Engineer: The target is a DUF6894 domain-containing protein from Bradyrhizobium: MPRYFFNIHSAEPSTDDTGEDLPDDEAAWHDATVFAAEVLKDIDGRFRPGQEWSLEVTDEAGKLIFCINIRGAPRAERADRQKEEGRFT
The starting antibody Fv is: VH: EVKLVESGGGLVKPGGSLKLSCAASGFTFSEQVMSWVRQSPEKRLEWVAEVLRRGTVKYYPDTVTGRFTISRDNAKNILYLEMSSLRSEDTAMYYCTRLPGISSPESRKSYWGQGTLVTVSA VL: DILLTQSPASLSASVGETVTITCRASENIGNYLAWYQQKQGKSPQLLVYNANNLAEGVPSRFSGSGSDTQFSLKINTLQPEDFGTYYCQHTFSYPLTFGGGTKLEIK

Computed backbone of the complex, before any changes:
């Protein structure tokens, strides 16, 4: 089975030194979404408006497979007006 | 009834290592964020480690980063703290704890053990 | 790091008096502040969470107030069992930090 690493990039980063053996990229994506939800719940509001948080899933060679990006934005700093190229739905 | 029981404290020389354990019961340990907090002889409290429910995400203050490692065994309901390169300022009572949060009724509670004493002395 | 400054460092009061202790944060922490009581030889126990909510089983003579950078714990009609040390702690961001404590002695 391929091995995947789940790395957090934020004001308080966390590097996965162990990894997890999963059948394929689809299983890794499913696990990544569950993992991201668990972390956000567990840090219990210590992720503040104006901060960014991302989860990067890599293979053993360090190649990026998936990225989940979460941005907290205060009402006055909504990013949709600052990213003219982006669609906001 | 919630119980947290620390063990593994003792006397150690500077530069030494020690591993603390905390046996947990009376709650769903595998769903809780767990921490270690120490209290110095001067009665100051310092948070020194936290580990999220899966055991892979860990946080530390700068005072212990690189020297202390928190870990957990969710199958056995045990929290650990591995300490290395110990210094005299690490002398403290070490508490296994679940600190309060804001997001759920269980997060509005705080659980503390009785503590285990670590003394770092030449 | 967020510094929590408690005052006074120690306080003597008689049973039946009302006392107030304070905690000042070095930055705005909203309402993410807890208060603990530690009796001699025991571990800390939660009194107040989120600045002004009493933890389960805490007598109503205790109350927390404040927000942002200024917080208070008030004990009305002080009882003999209220002797001990009181700590504030923020839950706003890492690292989590505690105040230096306030020792309450009963006259």
């Amino acid at each position: 089975m391929p091995r995947y690493f789940f790395n957090i990039h934020s004001a308080e980063p966390s590097t996965d030194d162990t990894g997890e053996d999963l059948p394929d990229d689809e299983a890794a994506w499913h696990d990544a979404t569950v993992f991201a939800a668990e972390v956000l719940k567990d840090i219990d509001g210590r992720f503040r408006p104006g901060q960014e948080w991302s989860l990067e899933v890599t293979d053993e060679a360090g190649k990026l497979i998936f990225c989940i990006n979460i941005r907290g934005a205060p009402r006055a700093e909504r990013a949709d007006r600052q990213k003219e190229e982006g669609r906001f739905t | 009834e919630v119980k947290l029981v620390e063990s593994g404290g003792g006397l150690v020389k500077p530069g030494g290592s020690l591993k603390l354990s905390c046996a947990a019961s009376g709650f769903t340990f595998s769903e809780q964020v767990m921490s270690w907090v120490r209290q110095s002889p001067e009665k100051r409290l310092e948070w020194v480690a936290e580990v999220l429910r899966r055991g892979t995400v860990k946080y530390y203050p700068d005072t212990v980063t690189g020297r202390f490692t928190i870990s957990r065994d969710n199958a056995k309901n045990i929290l650990y703290l591995e300490m290395s390169s110990l210094r005299s300022e690490d002398t403290a009572m070490y508490y296994c704890t679940r600190l309060p949060g804001i997001s759920s009724p269980e997060s509005r509670k705080s659980y503390w053990g009785q503590g285990t004493l670590v003394t770092v002395s030449a | 790091d967020i510094l929590l400054t408690q005052s006074p460092a120690s306080l003597s009061a008689s049973v039946g008096e009302t006392v107030t202790i304070t905690c000042r944060a070095s930055e705005n922490i909203g309402n993410y502040l807890a208060w603990y009581q530690q009796k001699q030889g025991k571990s800390p126990q939660l009194l107040v969470y989120n600045a002004n909510n009493l933890a389960e089983g805490v007598p109503s003579r205790f109350s927390g107030s404040g927000s942002d950078t200024q917080f208070s714990l008030k004990i009305n009609t002080l009882q003999p069992e209220d002797f001990g040390t009181y700590y504030c702690q923020h839950t706003f961001s890492y690292p989590l930090t505690f105040g230096g404590g306030t020792k309450l002695e009963i006259k």
Where does it sit?

Analyst: Heavy CDR-H2 lies against a helical stretch of the target, where hydrophobic F35 and V39 sit among acidic D31, E38 and D42. CDR-H3 reaches target D44 in the following loop, while heavy E50 and light CDR-L3 meet target R46. Numbering is sequential along each chain, and residues not marked heavy or light are the target's. All the complexes are models, so every outcome is a prediction rather than a measurement.

Engineer: What does light S93->D do?

Analyst: It ranks about the same, so the start remains the working design. The serine grazes R46, whereas the aspartate rests against R48. Despite the opposite charges, no salt bridge appears.

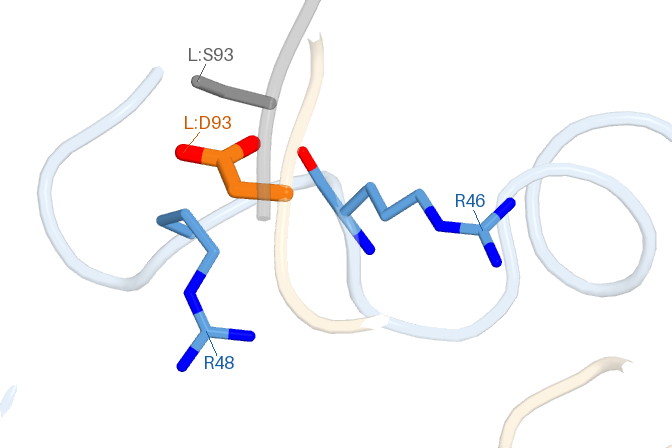
Light S93->D near target R46 and R48, with the old side chain gray, the new one orange and target residues blue. These views use one predicted model apiece and draw its polar contacts as dashes; only those that persist from model to model count as bonds in the text.

Engineer: How about heavy R54->Y and T56->A with light T91->D and S93->T?

Analyst: The predicted effect is strongly negative, and the complex has no reliable pose. Heavy R54 originally forms salt bridges with D31 and E38 and lies on F35. Tyrosine cannot supply that charge, a plausible cause, though changing light T91 could also disturb its backbone hydrogen bond to R46.

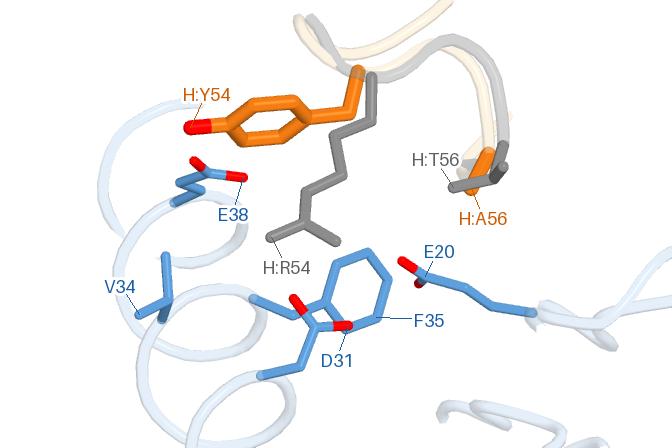
Heavy R54->Y and T56->A, overlaid on the earlier pose, near target D31, F35 and E38.

Engineer: And heavy L52->E alone?

Analyst: It is expected to hurt. Leucine packs against V39 and D42. Glutamate loses V39 and brings its negative charge close to D42, while heavy R53 and Y59 give up packing on D42 and E12. Repulsion and lost hydrophobic contact are the likely costs.

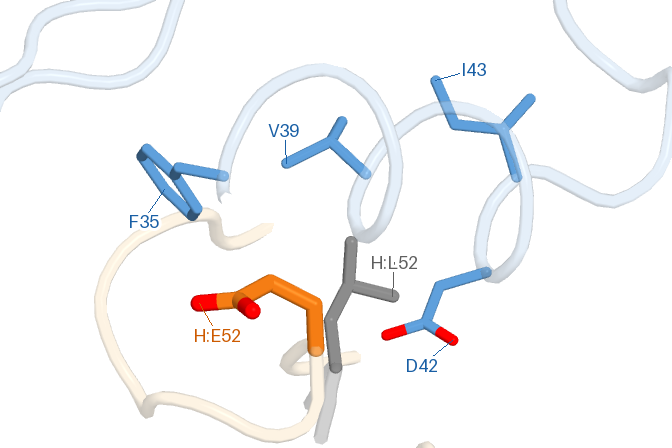
Heavy L52->E among target F35, V39, D42 and I43.

Engineer: What happens with heavy E50->R?

Analyst: It ranks far worse, with no dependable placement on the target. The glutamate makes a salt bridge with R46, so an arginine would presumably replace attraction with repulsion, and add bulk too.

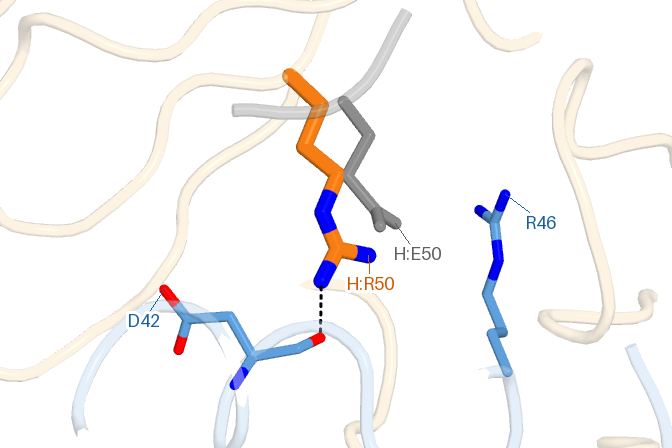
Heavy E50->R beside target D42 and R46.

Engineer: Take heavy L52->I and Y59->G with light L96->R.

Analyst: The calculation strongly disfavors them and settles on no clear pose. Glycine removes the heavy Y59 ring that lies on E12 and I43, and isoleucine reshapes the contact with V39. Light L96 packs against R46, where another arginine could be repelled. Any of these might contribute.

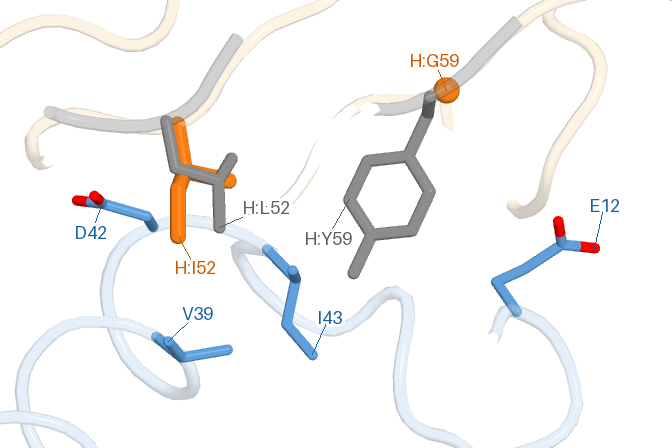
Heavy L52->I and Y59->G, overlaid on the earlier pose, near target E12, V39, D42 and I43.

Engineer: What about heavy E50->A, R53->N and V57->G with light L96->Q?

Analyst: This design is computed to be very unfavorable, and its position is uncertain. It strips the charges that pair heavy E50 with R46 and heavy R53 with D42. It also removes the heavy V57 side chain from I8 and F35 and makes light 96 polar, so no one loss can be blamed.

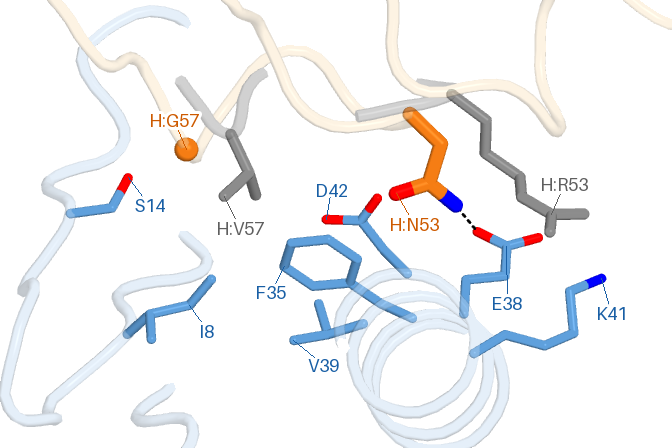
Heavy R53->N and V57->G near target I8, F35, E38 and D42.

Engineer: How do heavy V33->T and I102->M with light F92->H fare?

Analyst: The predicted effect is neutral, and they are not kept. Methionine preserves isoleucine's packing and backbone hydrogen bond at D44, and histidine lies on R48 as phenylalanine does. Threonine only brushes D42, and heavy R53 loses some contact there, apparently at little net cost.

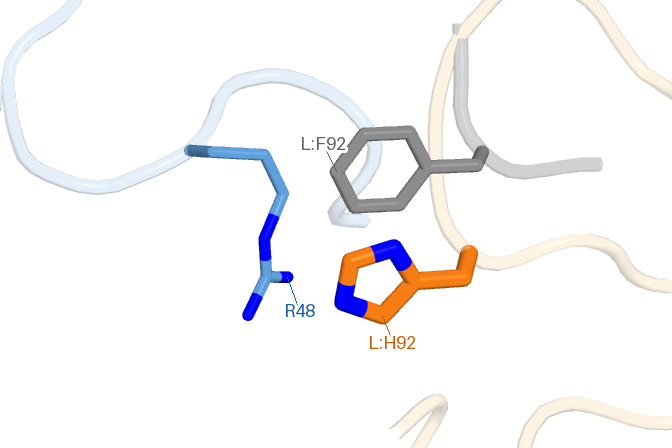
Light F92->H beside target R48.

Engineer: What does heavy S103->Y do?

Analyst: It ranks better and gives a new working design. Serine offers a hydrogen bond to D44, while tyrosine bonds to it through the backbone and packs against D44 and G45. Heavy I102 now touches G45, and heavy S104 adds a backbone hydrogen bond to D44. Farther off, heavy Y59 bonds to the E12 backbone and light L96 eases off R46. The larger side chain probably helps CDR-H3 settle against the target loop.

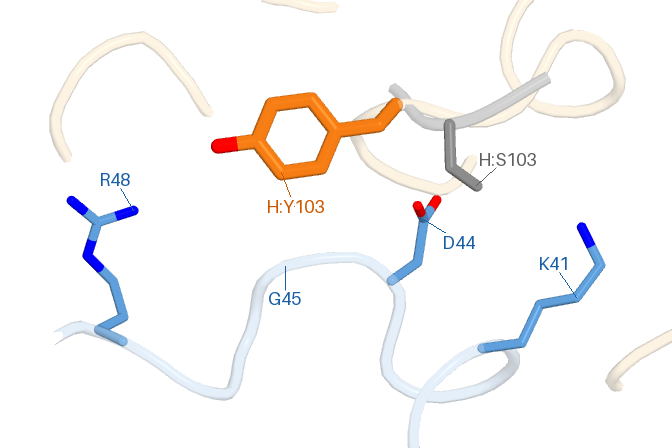
Heavy S103->Y near target K41, D44, G45 and R48.

Engineer: And light F92->Y?

Analyst: The ranking hardly moves, so phenylalanine stays. In the working design it only skims R46. Tyrosine packs on R48 and makes a backbone hydrogen bond to it, but as with light S93->D, reaching R48 brings no evident reward.

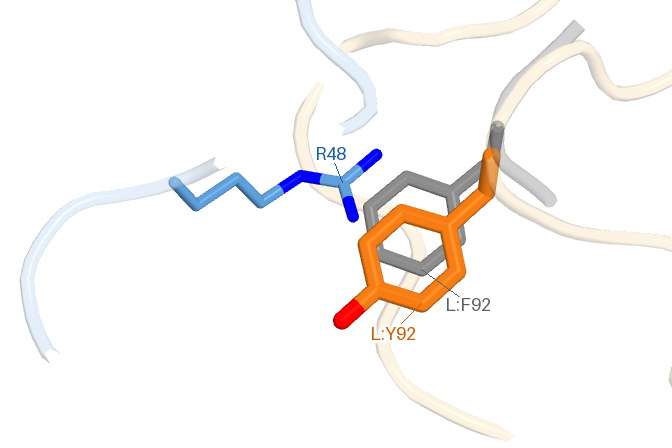
Light F92->Y beside target R48.

Engineer: What about heavy L52->A, Y59->K and G101->S?

Analyst: They are expected to hurt badly, and no trustworthy pose emerges. Alanine is probably too short to cover V39 as leucine does, and lysine gives up the tyrosine's ring and hydroxyl at E12. Heavy G101 scarcely meets D44, but serine could alter the loop's shape. These effects cannot be separated.

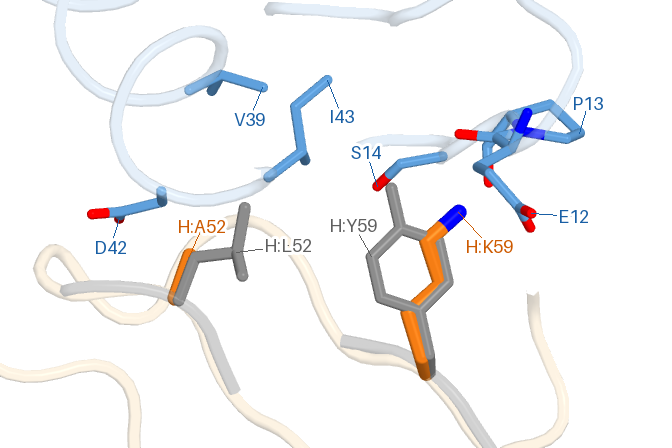
Heavy Y59->K and L52->A, overlaid on the earlier pose, near target E12, V39, D42 and I43.

Engineer: Consider heavy L52->Y, T56->I and I102->R with light L96->I.

Analyst: The calculation favors them, and all join the working design. Heavy Y52 keeps leucine's contacts with V39 and D42, extends to I43 and hydrogen-bonds to R46. Heavy I56 packs on D16, E20 and F35, where threonine only grazes S14 and F35. Heavy R102 retains the backbone bond to D44 but sheds isoleucine's packing. Light I96 has no lasting contact, and hydrogen bonds from light Y32 to R48 and light T91 to R46 disappear. Fuller CDR-H2 packing is a plausible explanation, although no edit is isolated.

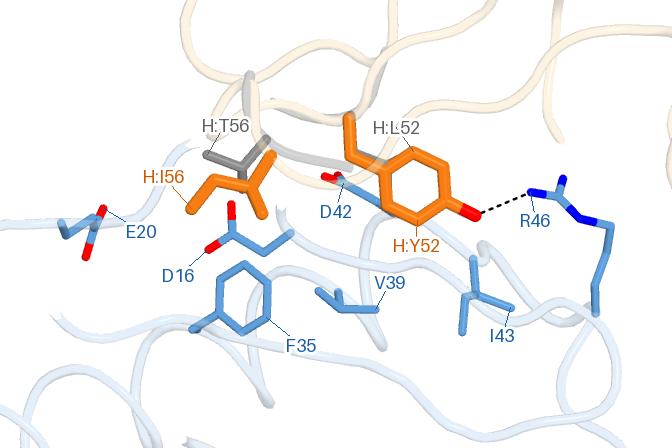
Heavy L52->Y and T56->I near target D16, E20, F35, V39, I43 and R46.

Engineer: How about heavy E106->D with light G30->D and N31->K?

Analyst: The predicted effect is positive, so the working design takes these on too. None of these positions touches the target consistently, before or after. Light Y94 gains packing on R46, but the contacts do not really explain the result.

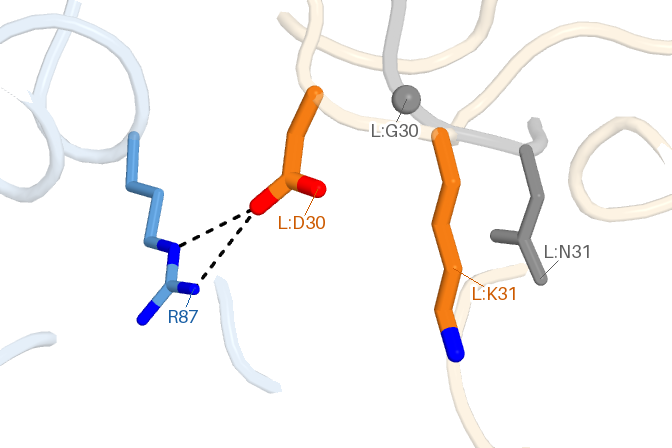
Light G30->D and N31->K with target R87.

Engineer: And heavy R53->G and Y103->V with light F92->L?

Analyst: That design ranks worse. Glycine keeps the backbone hydrogen bond to D42 but loses the salt bridge and the packing on E38 and D42. Valine retains tyrosine's contacts with D44 and G45, and light 92 stays marginal. The missing arginine is therefore the likeliest cause, despite a new backbone bond between heavy E31 and K41.

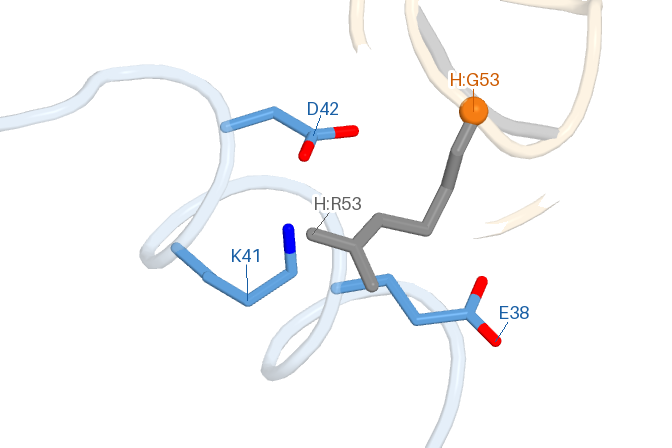
Heavy R53->G beside target E38, K41 and D42.

Engineer: What do heavy V57->Y, Y59->E and R102->Y do?

Analyst: They are computed to be unfavorable. The pose shifts, with heavy 57 moving from F35 to I8 and V39, and heavy 59 trading E12 for a hydrogen bond to S10. Heavy Y102 holds D44 but loses the contacts that arginine makes with G45 and R46 in the working design. Heavy E50 regains its salt bridge with R46, yet heavy Y52 loses V39 and R46. The larger ring at heavy 57 may be crowding it out.

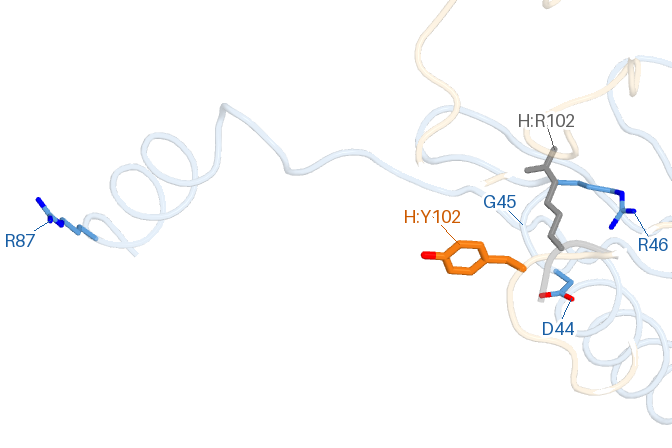
Heavy R102->Y near target D44, G45 and R46.

Engineer: Take heavy K58->R and S104->Q with light N28->T and F92->I.

Analyst: The predicted effect is sharply negative, with no well-defined pose. Heavy S104 makes a backbone hydrogen bond to D44, which a longer side chain might disturb. Heavy K58 and light F92 touch the target only faintly and light N28 has no steady contact, so the size of the drop is unexplained.

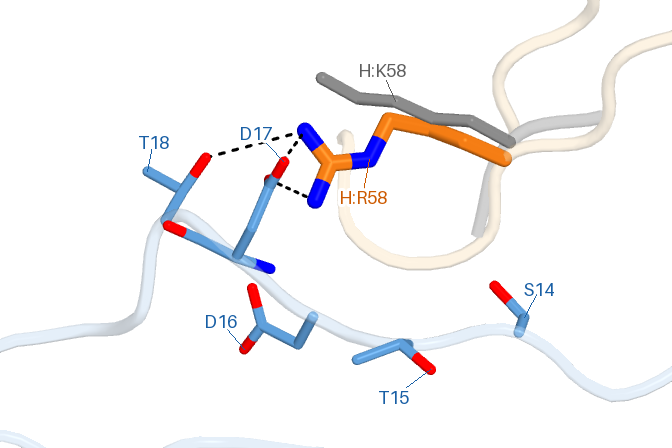
Heavy K58->R beside target S14, D17 and T18.

Engineer: What about heavy Y52->L and R54->P with light S93->L?

Analyst: This ranks much worse, and the model cannot place it reliably. Proline removes the heavy R54 salt bridges, which now include E20 alongside D31 and E38, and may distort CDR-H2. Leucine at heavy 52 cannot hydrogen-bond to R46, while light S93 has no stable contact to lose. Both designs that replace heavy R54 fare badly, though each carries other edits.

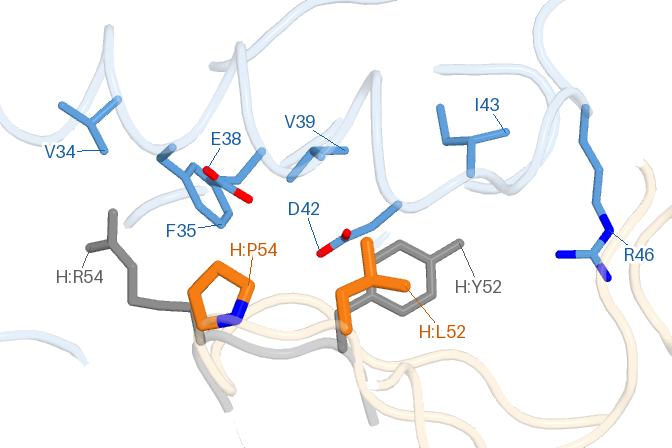
Heavy Y52->L and R54->P near target F35, E38, V39 and R46.

Engineer: And heavy Y52->L and Y103->S with light D30->Y?

Analyst: They are heavily disfavored by the calculation. Heavy L52 keeps V39 and D42 but loses I43 and R46. Heavy S103 still bonds to D44 without packing on the loop, and light 30 remains out of steady contact. The pose shifts, restoring the heavy E50 salt bridge but pulling heavy R54 and I56 off E20. This fits the two heavy tyrosines mattering, although only the one at 103 is ever introduced alone.

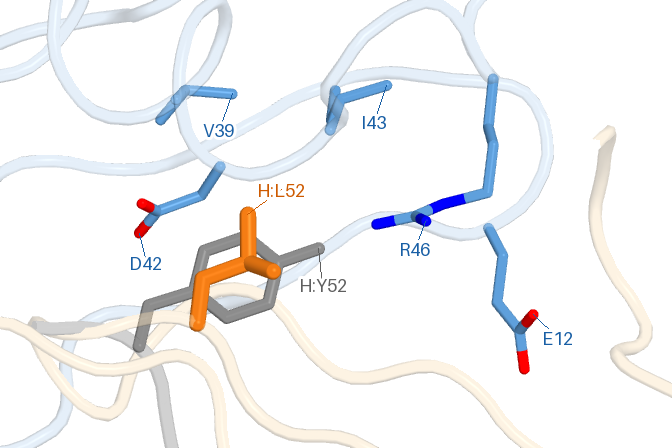
Heavy Y52->L near target V39, D42, I43 and R46.

Engineer: Which design comes out best overall?

Analyst: The one carrying heavy L52->Y, T56->I, I102->R, S103->Y and E106->D with light G30->D, N31->K and L96->I. It ranks far better than the start, and its interface is predicted with confidence.
Its sequence is: VH: EVKLVESGGGLVKPGGSLKLSCAASGFTFSEQVMSWVRQSPEKRLEWVAEVYRRGIVKYYPDTVTGRFTISRDNAKNILYLEMSSLRSEDTAMYYCTRLPGRYSPDSRKSYWGQGTLVTVSA VL: DILLTQSPASLSASVGETVTITCRASENIDKYLAWYQQKQGKSPQLLVYNANNLAEGVPSRFSGSGSDTQFSLKINTLQPEDFGTYYCQHTFSYPITFGGGTKLEIK

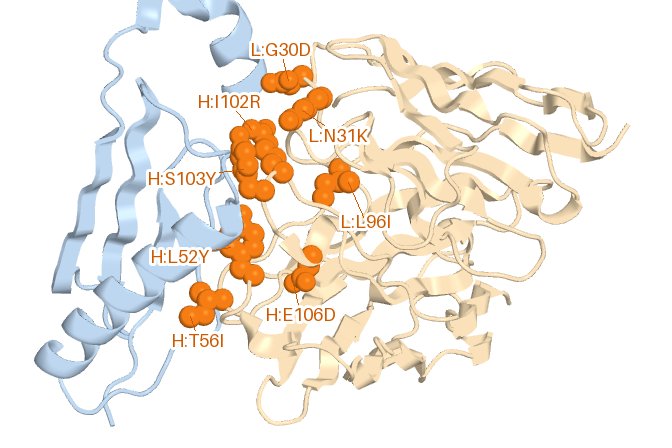
The whole final complex, with the target pale blue, the binder pale orange and side chains that differ from the start as orange spheres.

Engineer: So what does this target want from a binder?

Analyst: The predictions favor an interface carried mainly by the heavy chain. In CDR-H2, that means arginines at heavy 53 and 54 for D42, E20, D31 and E38, with tyrosine at heavy 52 spanning V39, I43 and R46. Hydrophobic heavy I56 and V57 cover F35, and heavy Y59 meets E12. In CDR-H3, they favor backbone hydrogen bonds from heavy 102 to 104 to D44, with a side chain such as tyrosine at heavy 103 packing on the loop. Light Y94 helps hold R46, while extra contact with R48 earns little.

They disfavor an acid at heavy 52, next to D42, and an arginine at heavy 50, facing R46. Less certainly, because those edits come in groups, they argue against replacing the CDR-H2 arginines or trimming the side chains at heavy 52, 57 and 59.